The target is an SCP2 domain-containing protein from a Gammaproteobacteria bacterium, and the binder is a nanobody.

Target sequence: MTRDECREELRKNFFAAAATEYDVFIGLTVQDQQLCCHVSGEGIDFVTNPPDVNFSFKSWEAVWGLLLGDMDPIAAFMAGQFRSDGYLTLLFLVLAIFRSPNRPQIPD

Starting nanobody, numbered sequentially from its first residue: QVQLVESGGGLVQAGGSLRLSCAVSGRTDDGYLMGWFRQAPGKEREFVAGILLLVRYIYVADSAKGRFTISRDNAKNSVYLQMDSLKPEDTALYYCAALDLNTKNASSFSDLKAYWGQGTQVTVSS

The predicted pose of the binder on its target:
Amino acid sequence: MTRDECREELRKNFFAAAATEYDVFIGLTVQDQQLCCHVSGEGIDFVTNPPDVNFSFKSWEAVWGLLLGDMDPIAAFMAGQFRSDGYLTLLFLVLAIFRSPNRPQIPD
Amino acid sequence: QVQLVESGGGLVQAGGSLRLSCAVSGRTDDGYLMGWFRQAPGKEREFVAGILLLVRYIYVADSAKGRFTISRDNAKNSVYLQMDSLKPEDTALYYCAALDLNTKNASSFSDLKAYWGQGTQVTVSS
Repeated sequence: MTRDECREELRKNFFAAAATEYDVFIGLTVQDQQLCCHVSGEGIDFVTNPPDVNFSFKSWEAVWGLLLGDMDPIAAFMAGQFRSDGYLTLLFLVLAIFRSPNRPQIPD
Repeated sequence: QVQLVESGGGLVQAGGSLRLSCAVSGRTDDGYLMGWFRQAPGKEREFVAGILLLVRYIYVADSAKGRFTISRDNAKNSVYLQMDSLKPEDTALYYCAALDLNTKNASSFSDLKAYWGQGTQVTVSS
């Protein structure tokens, strides 16, 4: 899976209703590649701005598995599947705005 | 600041049930992941179940799905693990934990600020 393929999957699965009260830059990094998602009530854009929080992953498959697959976010963190440079609770914002067809939804 | 006291462990026959309780004293907020971990002799500690009220997150490990249920009673400041259809493989020391997910720059699990109970033994006989 490439960065561009992962970007298109994230765009397809963006859930705008969960993002209406946010204006945030979320970074998803694999080695020297990054996606920066600008998420707001207006939608999602992929930009080159510095992110407000960055999550570093081993591969784009791991990004997909966490955000759009069936990986449990806390178990994945405990297993070292990704790292965060911000507050870990921001992960749950990311999971709310990308509705995975492969994982039970986290109720609000 | 936070103290956790587990209770409800014991000896039970396979197929039986136990309910573990974790009394929480001190201040926790809805940003704390309340969880149950277990450690059998010679094995590494395993994350069994977790609950995070901030986002209404619930986790149960695959080995316990359909058999274990985690819940929280905010009025009693307590966390529970209902364990049904117990198997000998569930034999372990069970720990309640409070993990502060508001830890900034937590690169790994060991970076999280955490409070642990002393554990309660669960033994399942065949």

Both the structures and the binding effects discussed below were computed; none has been measured in a laboratory.

## Variant 1: phenylalanine in place of Tyr59

This mutation was in CDR2 of the nanobody, where Tyr59 lay against target residues Asp72 and Ala75. Phenylalanine keeps the aromatic ring and removes only the hydroxyl group.

The variant was predicted to impair binding, so the parent sequence stayed as it was. The model did not settle on a reliable placement for this variant, and the contacts of Phe59 cannot be described. A possible reason is the loss of a polar group beside the charged target Asp72.

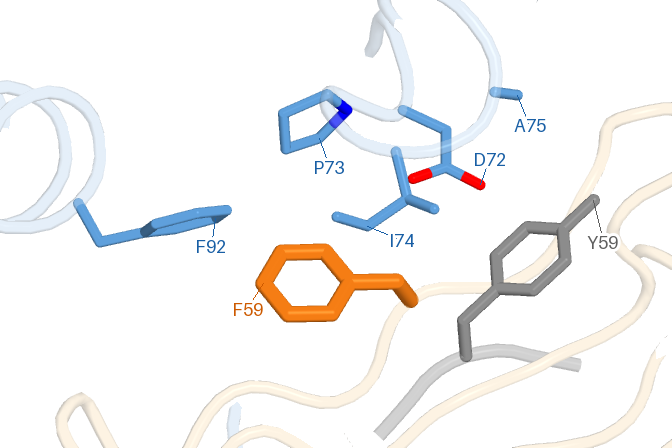
Phenylalanine in place of Tyr59, with the old side chain in gray, the new one in orange and target residues Asp72, Pro73, Ile74, Ala75 and Phe92 in blue. Throughout, dashed lines are the polar contacts of just the one model drawn; the text follows the consensus of the predictions, so the two can differ.

## Variant 2: valine in place of Leu33, tyrosine in place of Arg56

Two mutations were made together. Leu33, in CDR1, rested on target Ile74. Arg56, in CDR2, lay along target Asp108, an acidic residue near the end of the target chain.

Together they were predicted to impair binding by a large margin, and neither was kept. No dependable arrangement of the interface emerged, so the new contacts are unknown. Valine offers less hydrophobic surface than leucine, and tyrosine lacks the positive charge that suits an aspartate. Either change could have contributed, and this variant cannot separate them.

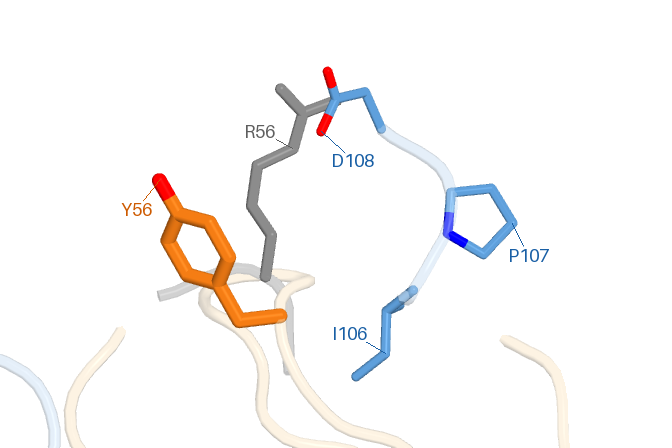
Tyrosine in place of Arg56, with target residues Ile106, Pro107 and Asp108.

## Variant 3: serine in place of Val55, isoleucine in place of Phe109

Val55, in CDR2, sat against target Phe92. Phe109, in CDR3, covered target Met78. The first mutation exchanged a hydrophobic side chain for a small polar one, and the second exchanged an aromatic ring for a branched aliphatic chain.

The pair was predicted to impair binding severely, and the parent sequence was retained. Here too the modelled placement was too uncertain for contacts to be read from it. Serine is a poor substitute for valine against an aromatic ring, which may be part of the explanation, but the share belonging to each mutation is unknown.

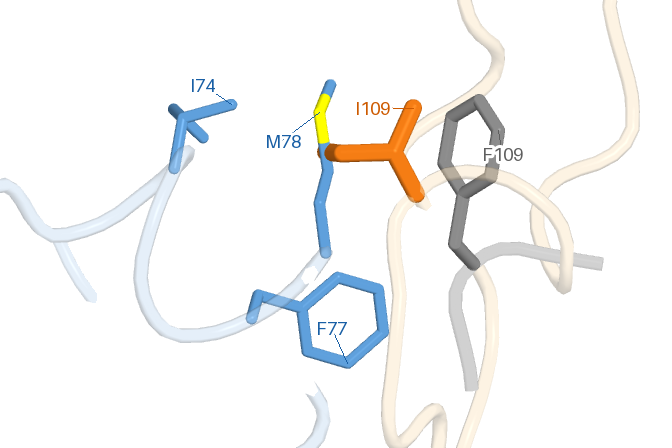
Isoleucine in place of Phe109, laid onto the earlier design's pose, with target residues Ile74, Phe77 and Met78.

## Variant 4: leucine in place of Ile58, arginine in place of Ser108

Ile58, in CDR2, had no lasting contact with the target. Ser108, in CDR3, only grazed target Phe77. The first mutation was a swap between two hydrophobic residues of equal size, while the second introduced a long, positively charged side chain.

This variant was predicted to improve binding, and both mutations were carried into a new parent sequence. Leu58 still made no steady contact, and Arg108 came close to target Arg83, a residue of the same charge. Elsewhere, Ser107 gained a backbone-to-backbone hydrogen bond with target Ser84 but left Arg83, Phe109 reached target Phe77, and Asn105 lost its backbone hydrogen bond with target Gly86. The new contacts of the mutated residues do not explain the gain, and it cannot be credited to either one.

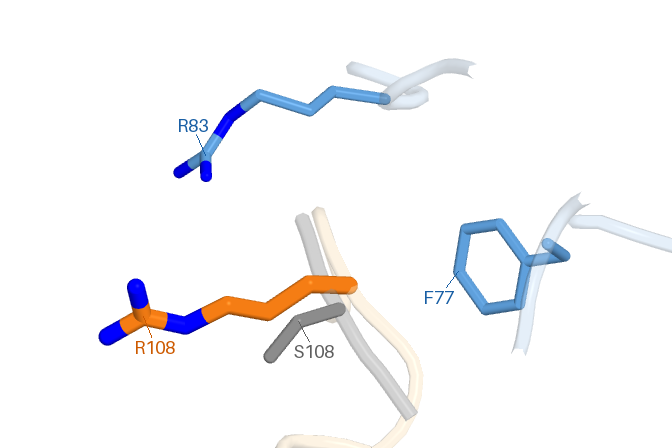
Arginine in place of Ser108, with target residues Phe77 and Arg83.

## Variant 5: proline in place of Leu52, histidine in place of Asn102

Leu52, in CDR2, lay against target Phe92. Asn102, in CDR3, touched target Tyr87 and Thr89 and formed a hydrogen bond with Thr89.

The double mutation was predicted to impair binding by a large margin, and the parent sequence did not change. The model gave no trustworthy placement from which to judge the new side chains. Proline is rigid and has less hydrophobic surface than leucine, while histidine is bulkier than asparagine. Either could be at fault, and the two effects remain mixed.

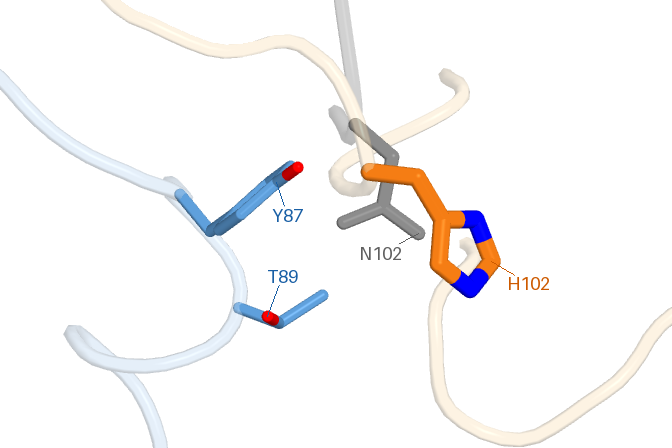
Histidine in place of Asn102, with target residues Tyr87 and Thr89.

## Variant 6: aspartate in place of Arg56

Arg56 returned here as a single mutation. In the current parent sequence it made only light contact with target Pro107, next to the acidic Asp108. Aspartate reverses its charge.

Binding was predicted to be impaired severely, and Arg56 was kept. The interface was not modelled with enough certainty to list new contacts. The likeliest reason is electrostatic: a negative side chain is poorly suited to a place close to target Asp108.

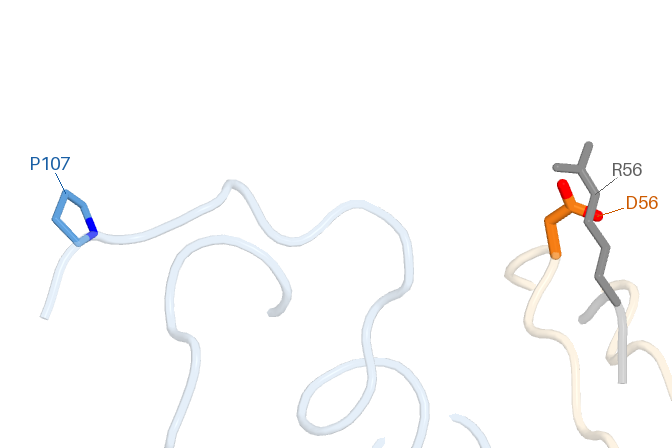
Aspartate in place of Arg56, with target residue Pro107.

## Variant 7: aspartate in place of Ala106, alanine in place of Leu112

Both mutations were in CDR3. Ala106 lightly touched target Phe77, Ser84 and Gly86, and Leu112 was set against target Phe77. One mutation added a negative charge near an aromatic residue, and the other trimmed a hydrophobic side chain beside that same residue.

The variant was predicted to impair binding by a wide margin and was set aside. Its contacts could not be assigned with any certainty. Both changes make the surface facing Phe77 less hydrophobic, a plausible shared cause, but the test does not show which mattered more.

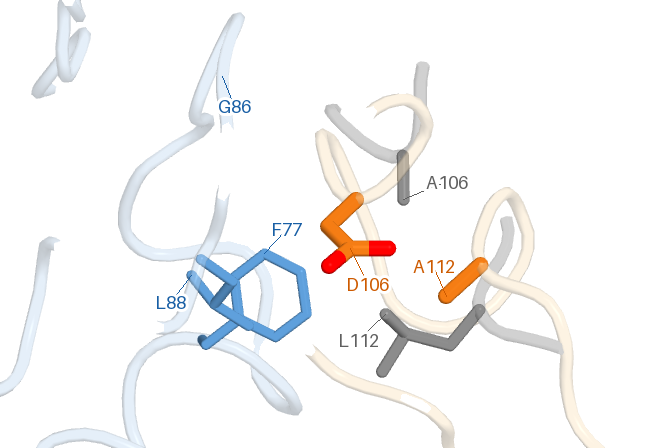
Aspartate in place of Ala106 and alanine in place of Leu112, with target residues Phe77, Gly86 and Leu88.

## Variant 8: proline in place of Arg108

Arg108 stood close to target Arg83, so two positive charges faced each other. Proline removes the charge from the nanobody's side and stiffens the loop.

The mutation was predicted to impair binding, and Arg108 remained. Pro108 lightly touched target Phe77, Met78 and Gly80. Around it, Leu101 gained a backbone-to-backbone hydrogen bond with target Thr89, Lys104 met Gly86 and Ala106 met Phe77. In exchange, Asn102 lost its hydrogen bond to Thr89, Ser107 lost its backbone hydrogen bond with Ser84, and Phe109 left Phe77. Proline's rigidity may have disturbed the loop enough for the losses to outweigh the gains.

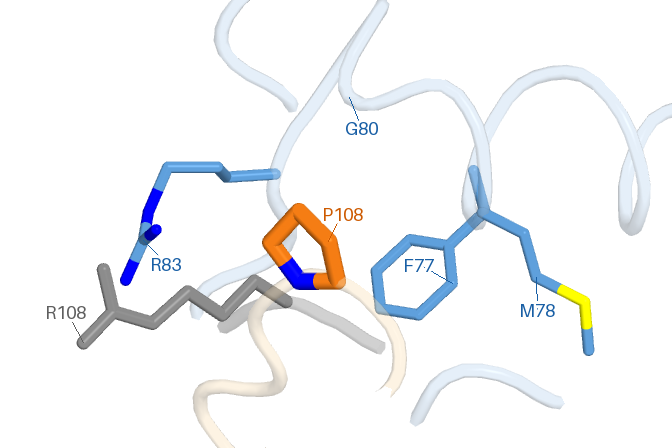
Proline in place of Arg108, with target residues Phe77, Met78, Gly80 and Arg83.

## Variant 9: asparagine in place of Arg108

The same CDR3 position was tested with a shorter, polar, uncharged side chain. In the parent sequence, Arg108 still sat near the like-charged target Arg83.

Asparagine, too, was predicted to impair binding, and it was not adopted. Asn108 made only slight contact with target Phe77 and Arg83. Removing a pair of like charges might have been expected to help, so the modelled contacts do not account for this result.

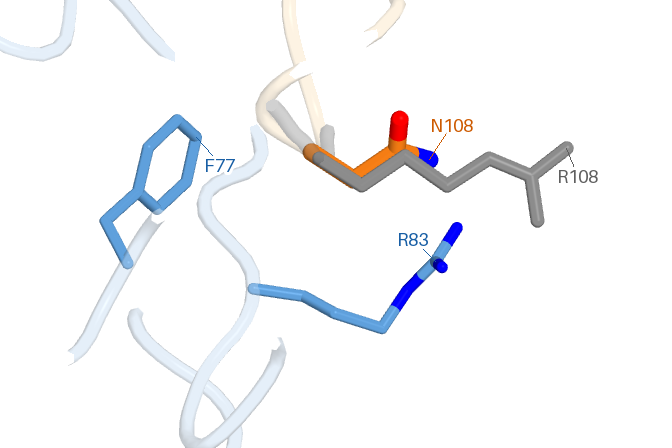
Asparagine in place of Arg108, with target residues Phe77 and Arg83.

## Variant 10: methionine in place of Arg56, aspartate in place of Tyr59

Both mutations fell in CDR2. Arg56 had light contact with target Pro107, and Tyr59 lay against target Asp72 and Ala75. The first mutation replaced a charge with a flexible hydrophobic chain. The second replaced an aromatic ring with a negative charge.

Predicted binding was essentially unchanged, and the parent sequence was kept. Met56 settled against target Ile106, while Asp59 came near the like-charged Asp72. Phe37 gained Ile74, Phe47 exchanged Ala75 and Met78 for Asp72, Leu101 gained a backbone hydrogen bond with Thr89, and Tyr57 moved off Asp72. A favorable hydrophobic contact at position 56 may have offset an unfavorable charge at position 59, though the two were not tested apart.

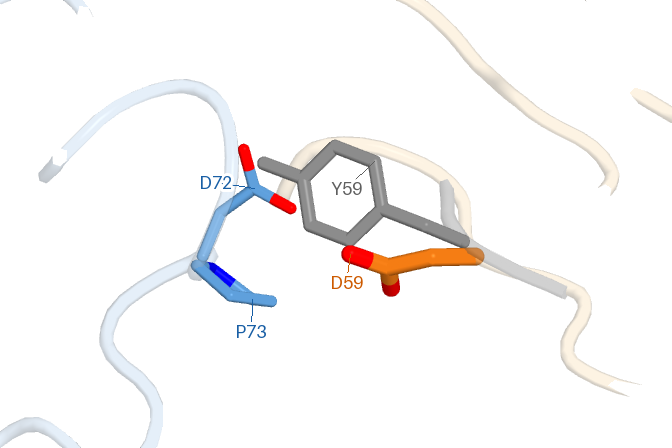
Aspartate in place of Tyr59, with the old binder laid onto the new pose and target residues Asp72 and Pro73.

## Variant 11: threonine in place of Arg108

Threonine is small, uncharged and partly hydrophobic. It took the place of Arg108, which was still close to target Arg83.

The variant was predicted to impair binding, and arginine stayed at this position. Thr108 rested on Arg83. Arg56 reached target Ile106 and formed a salt bridge with Asp108, and the Ser107 side chain formed a hydrogen bond with the backbone of Ser84. The one listed loss was the hydrogen bond between Asn102 and Thr89. On contacts alone this variant looks favorable, so its poorer outcome is unexplained.

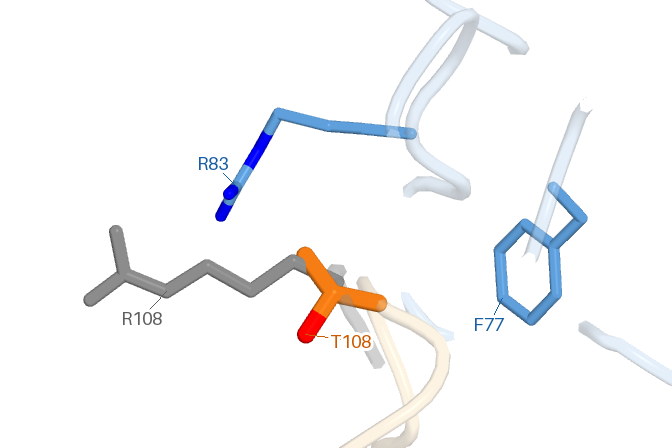
Threonine in place of Arg108, with target residues Phe77 and Arg83.

## Variant 12: phenylalanine in place of Leu33

Leu33, in CDR1, lay against target Ile74. Phenylalanine keeps the hydrophobic character but adds bulk.

It was predicted to impair binding, and leucine was retained. Phe33 still covered Ile74. Arg56 and Leu58 both gained contact with target Ile106, and Ser107 gained Arg83, while Phe47 lost Ala75 and Tyr57 lost Asp72. Since the direct contact survived, the larger ring may simply fit less well in this space.

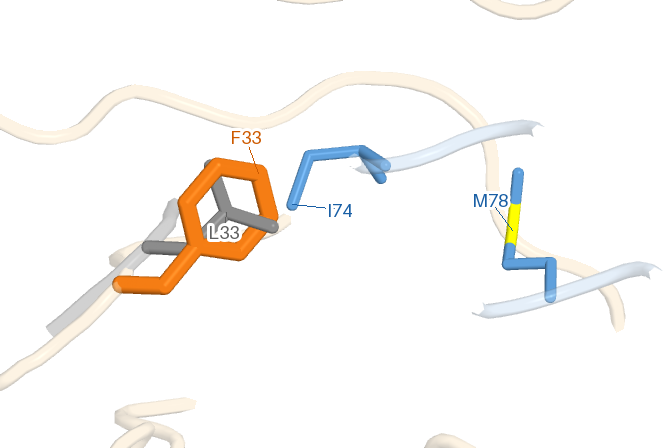
Phenylalanine in place of Leu33, with target residues Ile74 and Met78.

## Variant 13: threonine in place of Tyr57

Tyr57, in CDR2, was well connected: it formed a hydrogen bond with target Asp72 and lay against Asp72, Pro73, Ile74 and Phe92. Threonine is much smaller and has no ring.

This mutation was predicted to improve binding, and Thr57 entered the parent sequence. The nanobody shifted on the target, and Thr57 now lay against target Arg103. Phe37 gained Ile74, Ile51 gained Ile106, and Phe47 exchanged Ala75 and Met78 for Asp72, while Val55 left Phe92. The smaller side chain may have allowed the shift, with new contacts making up for those of the tyrosine.

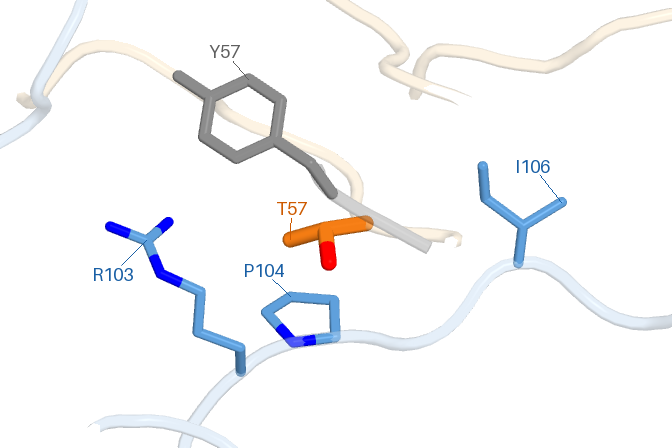
Threonine in place of Tyr57, with the old binder laid onto the new pose and target residues Arg103, Pro104 and Ile106.

## Variant 14: lysine in place of Leu101

Leu101, in CDR3, was placed against target Phe92. Lysine is also long, but it ends in a positive charge.

The variant was predicted to impair binding severely, and Leu101 was kept. The model could not place it with confidence. A charged group is a poor replacement for a hydrophobic one against an aromatic residue, which probably explains much of the loss.

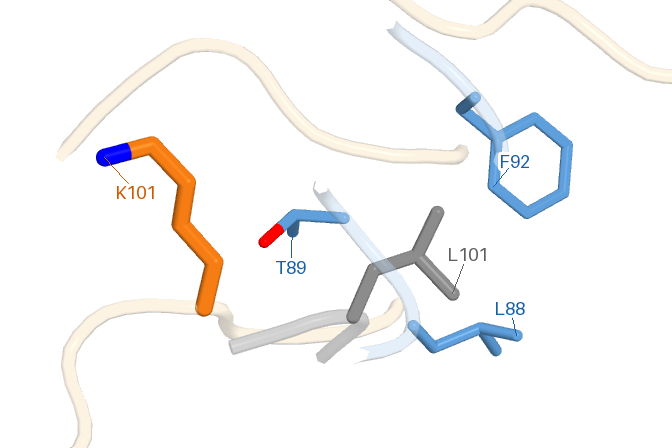
Lysine in place of Leu101, laid onto the earlier design's pose, with target residues Leu88, Thr89 and Phe92.

## Variant 15: tyrosine in place of Asn105

Asn105, in CDR3, made slight contact with target Gly86. Tyrosine brought a far larger, aromatic side chain to the same spot.

Predicted binding stayed about level, and the parent sequence was not altered. Tyr105 made light contact with target Asp85 and Gly86. With so little contact before or after, the side chain here probably contributes little.

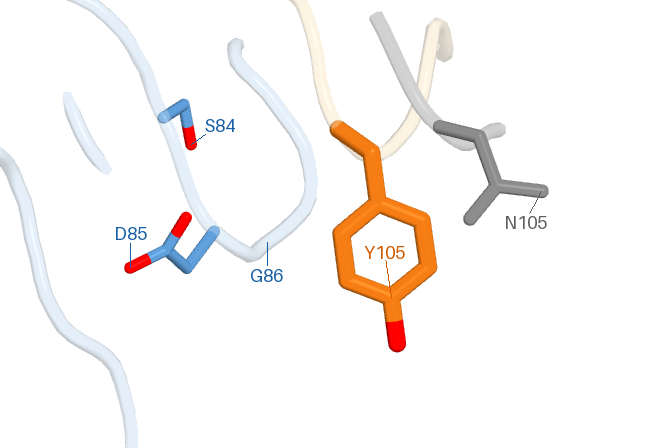
Tyrosine in place of Asn105, with target residues Ser84, Asp85 and Gly86.

## Variant 16: methionine in place of Phe109

Phe109, in CDR3, lay against target Phe77 and Met78. Methionine is hydrophobic as well, but flexible and without a ring.

It was predicted to improve binding, and Met109 joined the parent sequence. It held both Phe77 and Met78. Leu101 and Thr103 gained backbone-to-backbone hydrogen bonds with target Thr89 and Leu88, and Lys104 gained Gly86. Ser107 lost its backbone hydrogen bond with Ser84, and Arg108 moved away from Arg83. A flexible chain may keep the hydrophobic contact while letting the loop adjust.

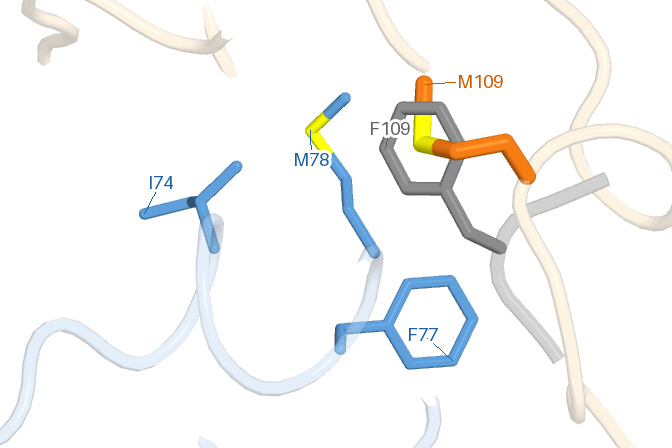
Methionine in place of Phe109, with target residues Ile74, Phe77 and Met78.

## Variant 17: valine in place of Leu33

Leu33 still rested on target Ile74. Valine, tested here alone, is slightly smaller.

The mutation was predicted to impair binding by a large margin, and leucine stayed. Val33 had only a faint contact with Ile74. Phe37 also lost Ile74, Val55 lost Ala96, and Asn105 lost a backbone hydrogen bond with Ser84, although Leu101 gained Thr89 and a backbone hydrogen bond with Leu88. Valine is probably too short to fill this space.

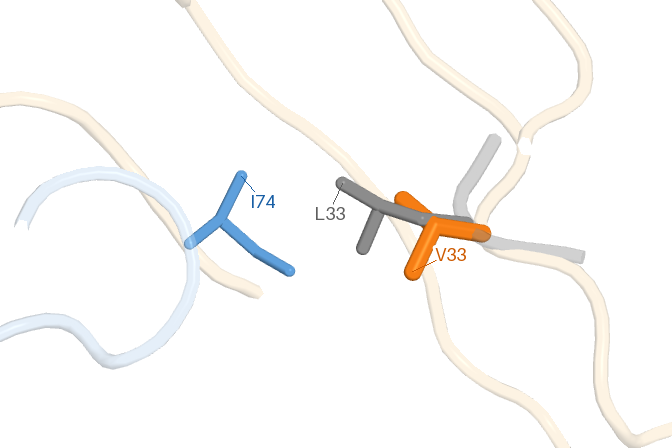
Valine in place of Leu33, with target residue Ile74.

## Variant 18: asparagine in place of Leu101

Leu101 lay against target Phe92 and shared a backbone-to-backbone hydrogen bond with Thr89. Asparagine is polar but uncharged.

The variant was predicted to impair binding severely and was not taken up. No reliable placement was obtained. A polar side chain probably gives up the hydrophobic contact with Phe92.

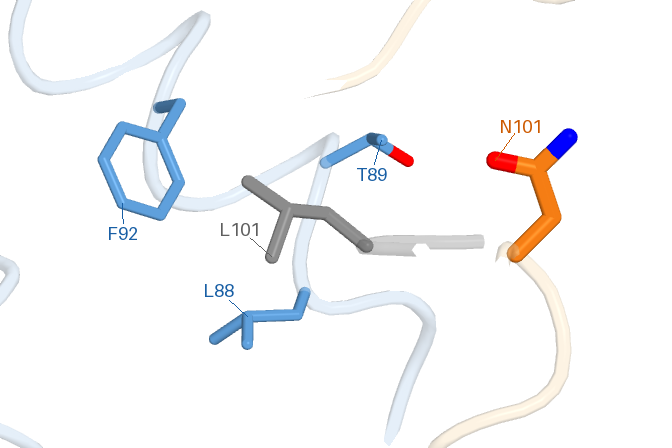
Asparagine in place of Leu101, laid onto the earlier design's pose, with target residues Leu88, Thr89 and Phe92.

## Variant 19: asparagine in place of Ala106

Ala106 sat against target Phe77 and shared a backbone-to-backbone hydrogen bond with Ser84. Asparagine is larger and polar.

It was predicted to impair binding by a large margin, and alanine remained. Asn106 still met Phe77, but the backbone hydrogen bond with Ser84 was gone. Tyr59 gained contact with Arg103. The added size and polarity probably suit this close contact poorly.

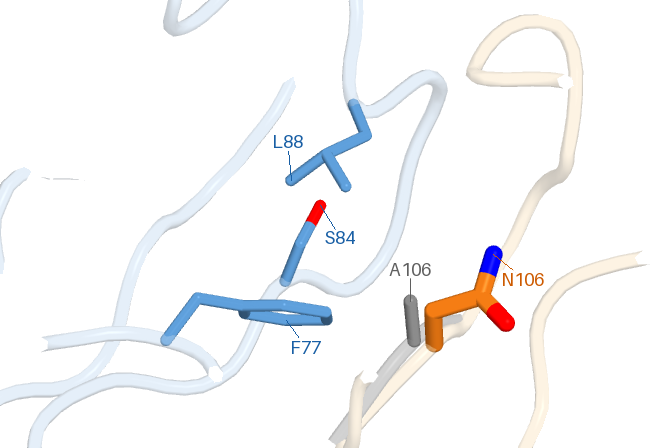
Asparagine in place of Ala106, with target residues Phe77, Ser84 and Leu88.

## The final design

The best design overall carried Thr57, Leu58, Arg108 and Met109, and was predicted to bind far better than the starting nanobody.

Final nanobody sequence: QVQLVESGGGLVQAGGSLRLSCAVSGRTDDGYLMGWFRQAPGKEREFVAGILLLVRTLYVADSAKGRFTISRDNAKNSVYLQMDSLKPEDTALYYCAALDLNTKNASRMSDLKAYWGQGTQVTVSS

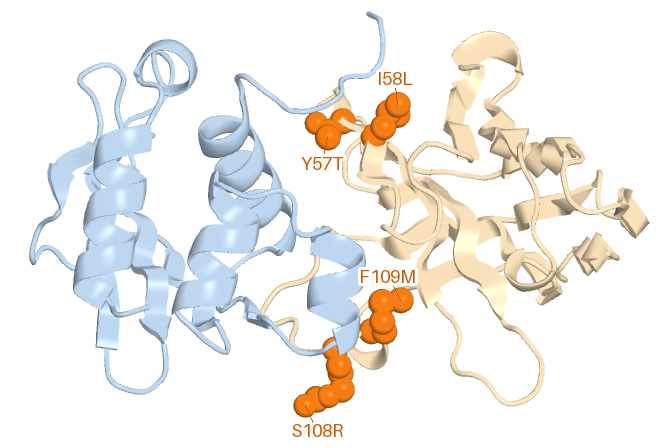
The whole final complex, with the target in pale blue, the binder in pale orange and the side chains that differ from the start as orange spheres.

## What this target wants from a binder

The predictions favor a largely hydrophobic interface, bordered by backbone hydrogen bonds. On the nanobody, Leu33 faces target Ile74, and leucine was favored there over both the smaller valine and the larger phenylalanine. Leu101 faces Phe92, where lysine and asparagine were both strongly disfavored. Met109 covers Phe77 and Met78 and was favored over phenylalanine; isoleucine failed only alongside another mutation, so its own effect is open.

Ala106 lies close to Phe77 and Ser84. A small, nonpolar residue is favored there: asparagine alone was costly, and aspartate did badly in a pair. Leu52, Val55 and Leu112 also supply hydrophobic contacts, but they were changed only in pairs, so their individual importance is less certain.

Around the edge, position 57 favored a small threonine over tyrosine, despite the contacts tyrosine made. Position 56 should not carry a negative charge near target Asp108; methionine was tolerated, though only together with a change at position 59. At position 59, tyrosine was favored over phenylalanine. Position 105 accepted asparagine or tyrosine equally. Arginine at position 108 was favored over proline, asparagine and threonine, for reasons the contacts leave unclear, and the separate contribution of Leu58 is unknown.

In short, the predictions favor matching hydrophobic size closely at the center, keeping polar and charged side chains away from Phe77 and Phe92, and avoiding negative charge near Asp108. They also caution against judging a mutation by its contacts alone.